The target is a bacterial protein annotated as Membrane fusogenic activity.

Target sequence: MASVAEFIELRESIEALAGQITLSVKNKAVQDSKDRLEEANRKLETLKSMVASDVQVIVADRLSRQLTGLSAKVETMAAKKPARKTAAKKKEPGATG

Starting antibody Fv, numbered sequentially along each chain: VH: EVQLVESGGSVVQPGRALRLSCAASGITFSNYFMYWVRQAPGKGLEWLGVIFREGGYTYYADSVKGRFTISRDNSKNTLYLQMNSLRIEDTAVYYCAKGAGTKGSPGYAMDVWGQGTTVTVSS VL: QSVLTQPRSVSGSPGQSVTISCTGTSSDVGYFKYVSWYQQHPGKAPKFMIYDATKRASGVPDRFSGSKSGNTASLIISGLQAEDEADYYCSSGDLPLYQVFGGGTQLTVL

Predicted complex (target, then binder):
Amino acid sequence: MASVAEFIELRESIEALAGQITLSVKNKAVQDSKDRLEEANRKLETLKSMVASDVQVIVADRLSRQLTGLSAKVETMAAKKPARKTAAKKKEPGATG
Amino acid sequence: EVQLVESGGSVVQPGRALRLSCAASGITFSNYFMYWVRQAPGKGLEWLGVIFREGGYTYYADSVKGRFTISRDNSKNTLYLQMNSLRIEDTAVYYCAKGAGTKGSPGYAMDVWGQGTTVTVSS
Amino acid sequence: QSVLTQPRSVSGSPGQSVTISCTGTSSDVGYFKYVSWYQQHPGKAPKFMIYDATKRASGVPDRFSGSKSGNTASLIISGLQAEDEADYYCSSGDLPLYQVFGGGTQLTVL
């Protein structure tokens, strides 16, 4: 069973990644956003495996909702980036990322 | 042996209320998340909601939010579903289910189910 | 709202293998890893079969197995037997906050 300290450390790591993803999306860095989201989701799966109390479940749920929201933003940003052969879409902010 | 037994299903008119119970045995009831799931005649399973182990937190499907309330009494090993403002589309078999995991277990799968209690809403 | 898509029906002969698919969005299957499978015979409650996409529940015969690839989870039933004729449901969820069931698949053993 993981300690409360290990839970807190992992929670803080995920929160830091969420902040970094937010900035990466603002900067239109598609691949950096995807990479950080993958790392955050791996850490969230570990956090979910160590929950021992209802408060810890609520914390994990909050982080999961936060990462789901960021995932939607990353998907939206990635979808706006034009494919080389499908330039029918308007120029997107993601083209600079 | 873990057993869940639902009761309280009946035939009621639209707009009425009904309370279902789910009696648990063979487990330390307070260690587990508990769920309600329903199945309308000839239809698939519909997840309705969950109540946390300590009973302070509940979440509901949009279809029943605001009309249904899940509660539990850990001293009686009993789960409840209060159904208000019943509609014809609430006609279904209602199942209670036990969450599979406690700590670091298989997550949120429903490993033990009751046999169900039937609610019929008709005018 | 998330939707898990299953074929309406599948069939197989005794002794053969069948596969039942469950397809969702990346957020339903690829990120959460909590795909479960349930068997339901007519008039009976669902029975817990598979959890975490691949792990058999206690007492489930080893001819039942599960897999996941991308946004699709699969229930594989080998050595098909007459008693396997039932409805099969997948589910996907995060923590115990919101879960969704697939529409169900009717398996017929010919």

All structures and binding effects described here are computed predictions, not experimental measurements.

The first step, heavy-chain F52→Y, is predicted to bind worse than the starting design. The edit adds a hydroxyl to an aromatic ring in CDR-H2. Neither version settles into a reliable position on the target, so contacts cannot explain the difference, and F52 stays.

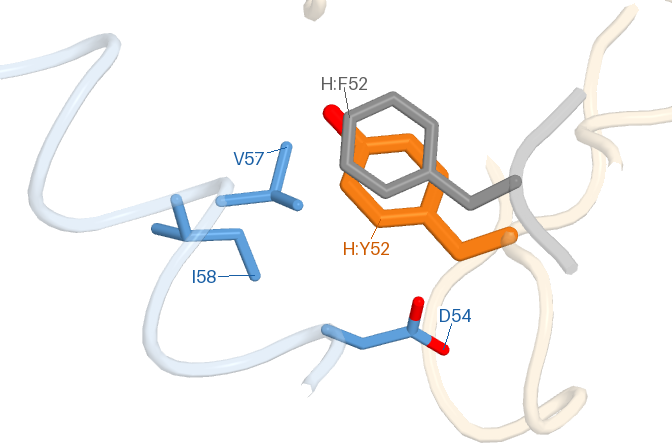
Heavy-chain F52→Y with target D54, V57 and I58, showing the old side chain in gray, the new one in orange and target residues in blue. The close-ups each come from a single predicted structure, whose polar contacts are dashed; the text counts only contacts that most of the models share.

Light-chain Y98→W, in CDR-L3, outperforms the starting design in silico. A defined complex now emerges, in which W98 hydrogen-bonds to target D61 and rests against target R65. An indole offers both an NH donor and a broad face, which plausibly suits these neighboring acidic and basic residues. This variant becomes the working design.

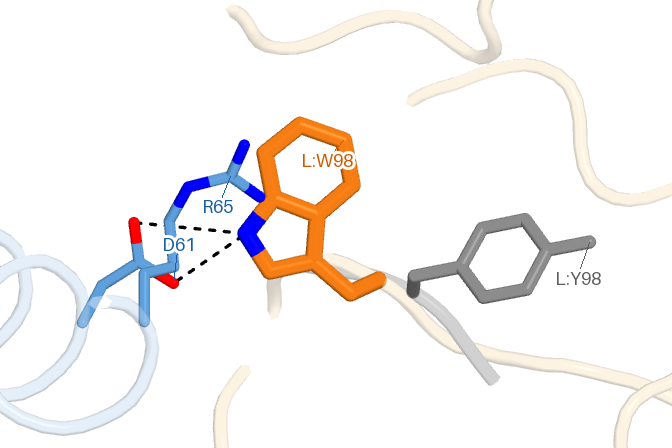
Light-chain Y98→W with target D61 and R65.

Light-chain D94→Y is predicted to be deleterious. In the working design, this CDR-L3 aspartate lies against target K48 and forms a salt bridge with it, although it also sits near the like charge of target E45. Tyrosine removes both attraction and repulsion, and the binder's placement becomes uncertain. D94 is retained.

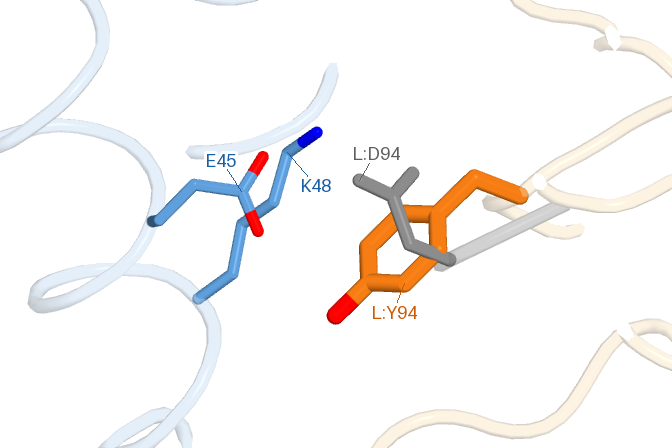
Light-chain D94→Y with target E45 and K48.

At the same position, light-chain D94→P is predicted to bind far worse. Again the salt bridge to target K48 is impossible and no dependable complex forms. Proline also restricts the backbone and lacks an amide hydrogen, so it may distort the loop. The edit is dropped.

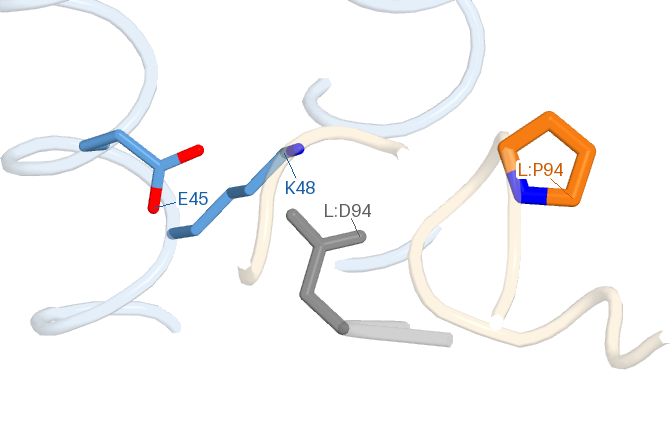
Light-chain D94→P, laid onto the earlier pose, with target E45 and K48.

The next step pairs heavy-chain F52→R / light-chain L97→Y, and it underperforms by a wide margin in silico. F52 had covered target D54, V57 and I58, while L97, in CDR-L3, had leaned on target D61. The variant has no well-defined placement. A charged arginine may suit the two aliphatic target residues poorly, but the edits cannot be judged separately, and neither is kept.

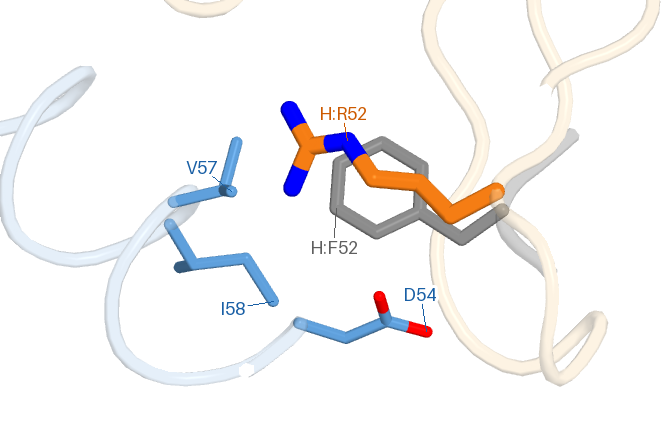
Heavy-chain F52→R, laid onto the earlier pose, with target D54, V57 and I58.

Light-chain G30→K / L97→N is predicted to bind worse. G30, in CDR-L1, only grazed target E45, and L97 supplied the contact with target D61. Although lysine could in principle pair with that glutamate, the model yields no trustworthy complex to show it. Either edit could be responsible, and both are discarded.

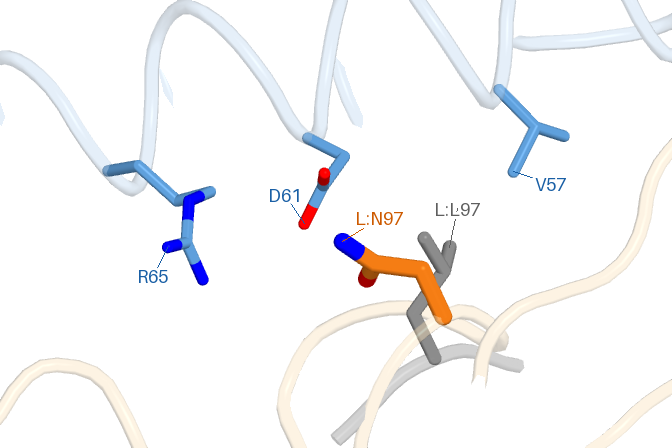
Light-chain L97→N, laid onto the earlier pose, with target V57, D61 and R65.

Heavy-chain K103→Y, in CDR-H3, is predicted to be neutral. The lysine merely brushed target M50 and V51, whereas tyrosine spreads across target V51, A52, S53, D54 and V57 and hydrogen-bonds to both the backbone and side chain of D54. However, the binder shifts, breaking the salt bridge from heavy-chain R53 to target D54 and the contact of light-chain L95 with target K48. Gains and losses appear to cancel, and the working design stands.

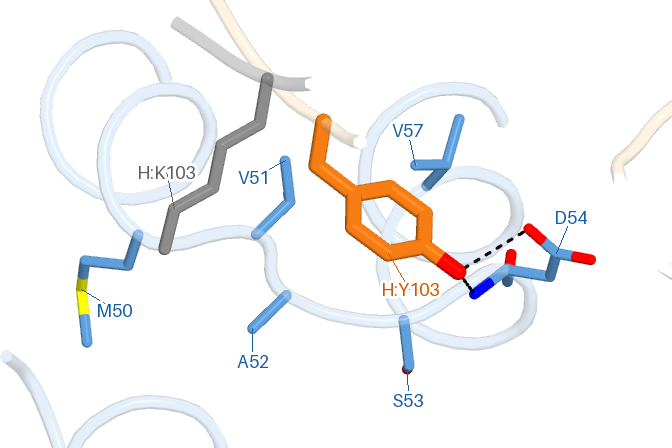
Heavy-chain K103→Y with target M50, V51, A52, S53, D54 and V57.

Heavy-chain F33→N / light-chain D94→W is predicted to be strongly deleterious. F33, in CDR-H1, had lightly touched target D54 and V57, and D94 had paired with target K48. With both replaced, the binder finds no consistent position. This step alone cannot apportion the loss, and the pair is rejected.

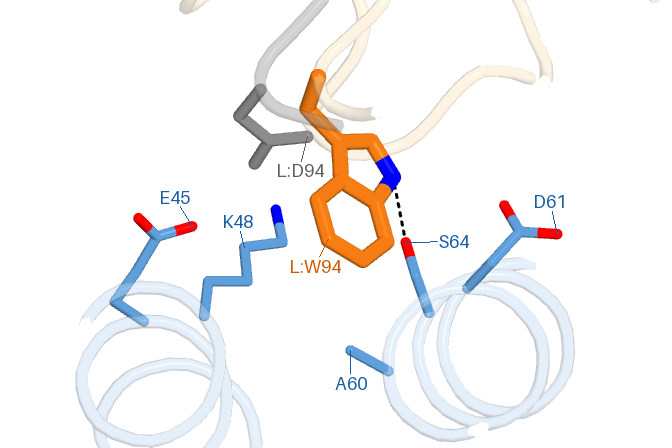
Light-chain D94→W with target E45, K48, A60, D61 and S64.

On its own, light-chain D94→W is predicted to bind about as well as the working design. Tryptophan trades the salt bridge for packing against target K48 and A60. As the binder moves, light-chain L95 leaves K48 and light-chain W98 loses its hydrogen bond to target D61. Bulk is thus tolerated here, leaving the tyrosine result unexplained, and the previous loss points to heavy-chain F33→N, at least alongside W94. D94 remains.

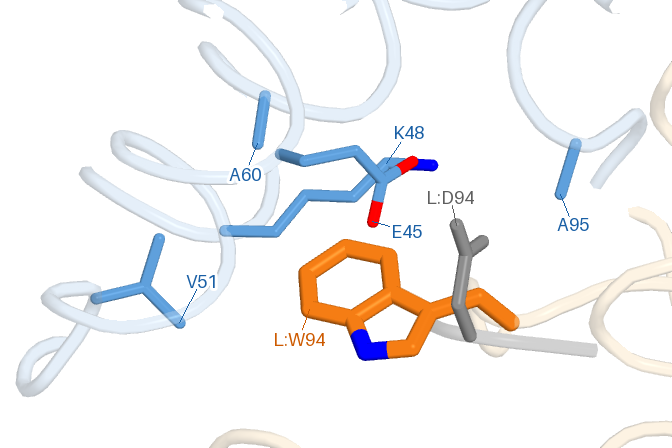
Light-chain D94→W with target E45, K48, V51, A60 and A95.

Heavy-chain Y59→L underperforms in silico. This CDR-H2 tyrosine only skims target I58 and D61, yet with leucine the complex is no longer well defined. Such light contacts hardly account for the result, though the ring may support neighboring binder residues. Y59 is kept.

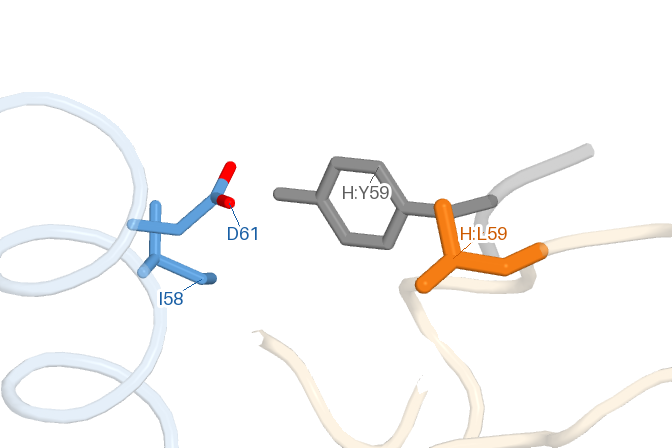
Heavy-chain Y59→L with target I58 and D61.

Heavy-chain F52→L / K103→Y is predicted to bind better. L52 keeps the contacts with target D54 and V57 but gives up I58, while Y103 again covers target V51 through D54 and V57, with both hydrogen bonds to D54. The binder shifts, bringing light-chain L97 onto target V57. Heavy-chain R53 loses its salt bridge to target D54, and heavy-chain E54 comes close to that like charge.

Because Y103 alone was neutral, leucine makes the difference in this pairing, perhaps because a smaller nonpolar side chain lets the two share the patch more comfortably. L52 is not tested alone. Both edits enter the working design.

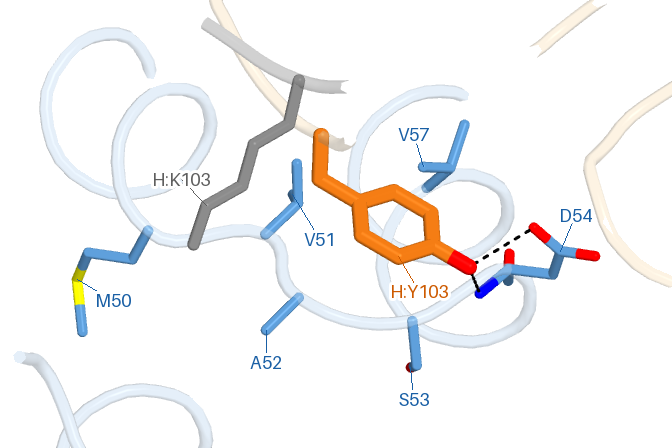
Heavy-chain K103→Y with target M50, V51, A52, S53, D54 and V57.

Light-chain Y31→L, in CDR-L1, is predicted to leave binding essentially unchanged. The binder's position shifts, but neither side chain makes a lasting contact with the target, consistent with a peripheral site. The edit is not adopted.

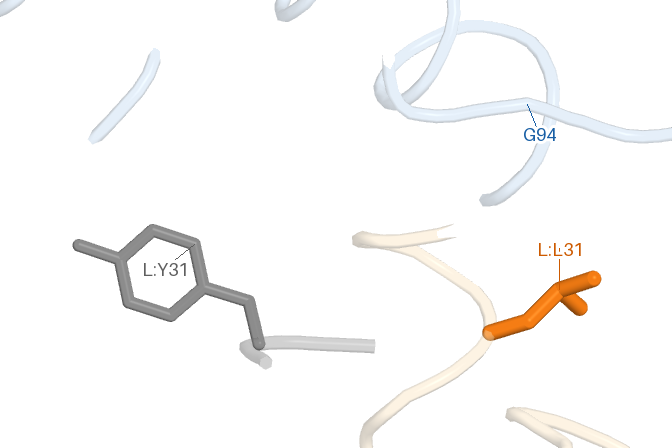
Light-chain Y31→L, with the old binder laid onto the new pose, showing target G94.

Heavy-chain F33→L / light-chain D94→S is predicted to be deleterious. L33 loses the ring's light contact with target D54 and V57, and S94 just reaches target K48, with no salt bridge. Heavy-chain Y57 also comes away from target D54. Contacts thin at two sites at once, so neither edit can be singled out, and both are set aside.

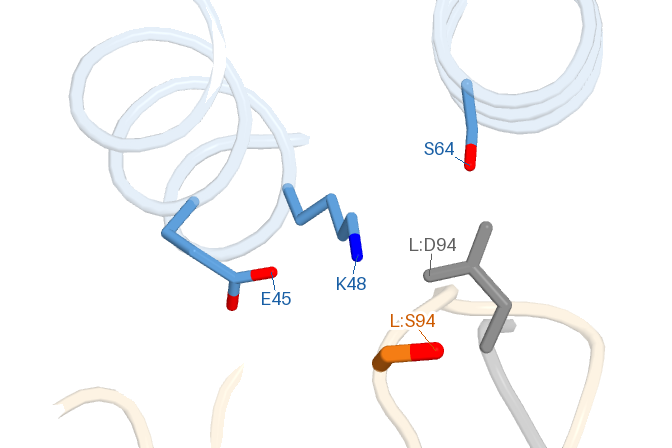
Light-chain D94→S with target E45, K48 and S64.

Light-chain D94→N performs on a par with the working design in silico. The amide hydrogen-bonds to target K48 and S64. Those bonds, along with relief of the repulsion from target E45, probably offset the lost salt bridge, so a negative charge seems dispensable here. With no clear gain, D94 stays.

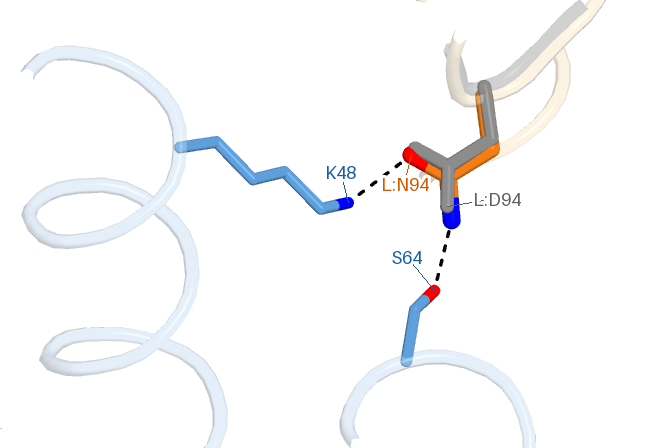
Light-chain D94→N, with the old binder laid onto the new pose, showing target K48 and S64.

For light-chain S27→Q, the predicted effect is neutral. The CDR-L1 serine has no persistent partner, and the longer glutamine makes only a glancing contact with target T68, apparently too little to matter. The working design is unchanged.

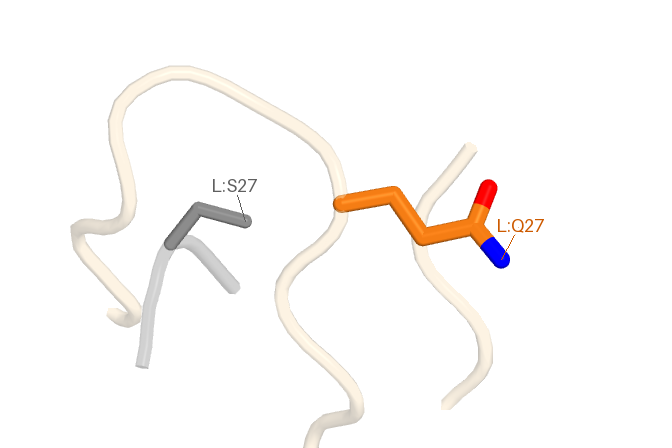
Light-chain S27→Q, with the old binder laid onto the new pose and no target residue close enough to draw.

Light-chain L97→H is predicted to bind far better. Leucine had rested on target V57 and D61, whereas histidine only brushes target T68, so its own contacts do not explain the gain. The binder instead resettles. Heavy-chain F33 now packs against target V57, and heavy-chain Y57 leaves target D54 to hydrogen-bond with D61. Heavy-chain Y103 exchanges its bonds to target D54 for one to the backbone of target A52. The benefit probably comes from this rearrangement, and H97 joins the working design.

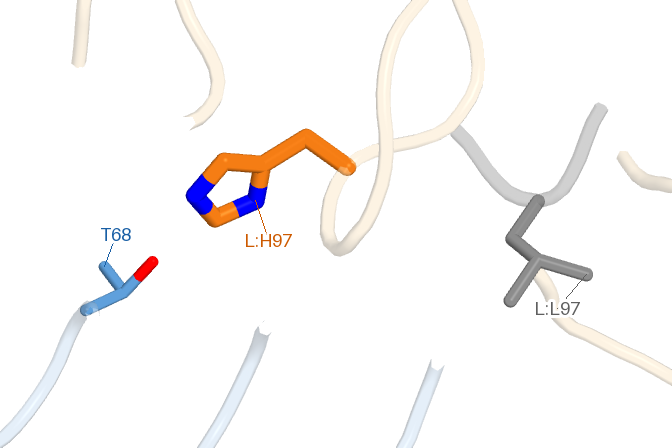
Light-chain L97→H, with the old binder laid onto the new pose, showing target T68.

Heavy-chain R53→L, in CDR-H2, is predicted to bind much worse. The position keeps its backbone hydrogen bond to target D54, but the binder slides. Heavy-chain G56 gains a backbone bond to D54, and heavy-chain Y57 returns there at the cost of its bond to target D61. Heavy-chain L52 loses the contact it had regained with target I58, and Y103 loses its bond to target A52. Arginine seems to sustain the arrangement indirectly, perhaps by offsetting nearby acidic groups, and it is retained.

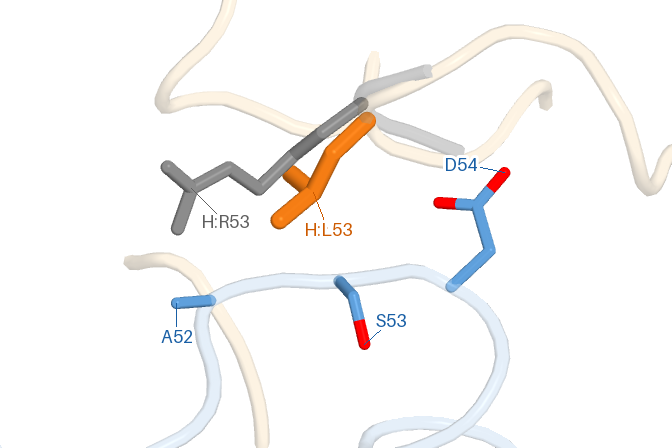
Heavy-chain R53→L, with the old binder laid onto the new pose, showing target A52, S53 and D54.

The best design carries heavy-chain F52→L / K103→Y and light-chain L97→H / Y98→W. It is predicted to bind far better than the starting design, through a confidently modelled interface.

Final sequence: VH: EVQLVESGGSVVQPGRALRLSCAASGITFSNYFMYWVRQAPGKGLEWLGVILREGGYTYYADSVKGRFTISRDNSKNTLYLQMNSLRIEDTAVYYCAKGAGTYGSPGYAMDVWGQGTTVTVSS VL: QSVLTQPRSVSGSPGQSVTISCTGTSSDVGYFKYVSWYQQHPGKAPKFMIYDATKRASGVPDRFSGSKSGNTASLIISGLQAEDEADYYCSSGDLPHWQVFGGGTQLTVL

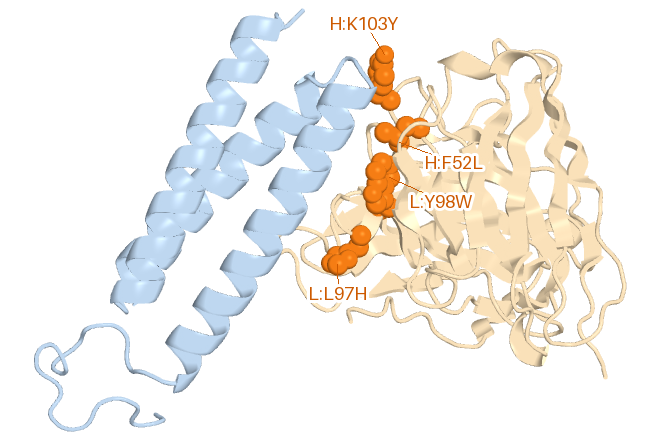
The final complex, with the target in pale blue, the binder in pale orange and side chains that differ from the start as orange spheres.

Against this target, the predictions favor nonpolar and aromatic cover for the helical patch at V57 and I58. Heavy-chain F33, L52 and Y103 converge on V57, as does light-chain W98, which has left its earlier partners. Heavy-chain Y103 also lines the target's V51–S53 loop, while heavy-chain Y57 contacts I58 and hydrogen-bonds to D61. Target D54 is held through backbone hydrogen bonds involving heavy-chain R53 and E54.

Toward the other side of the site, light-chain K33 pairs with target E45 and light-chain D94 with target K48. Light-chain V29 meets target N41, and light-chain L95 and P96 cover target K48, A60, D61, S64 and R65. Light-chain position 94 accepts aspartate, asparagine or tryptophan, and histidine is favored at 97, apparently for the placement it allows.

The predictions disfavor proline or tyrosine at light-chain 94, leucine at heavy-chain 53 or 59 and, on evidence from paired edits, loss of the heavy-chain F33 ring. They give little reward for peripheral edits, or for new contacts that displace existing ones without improving the fit as a whole.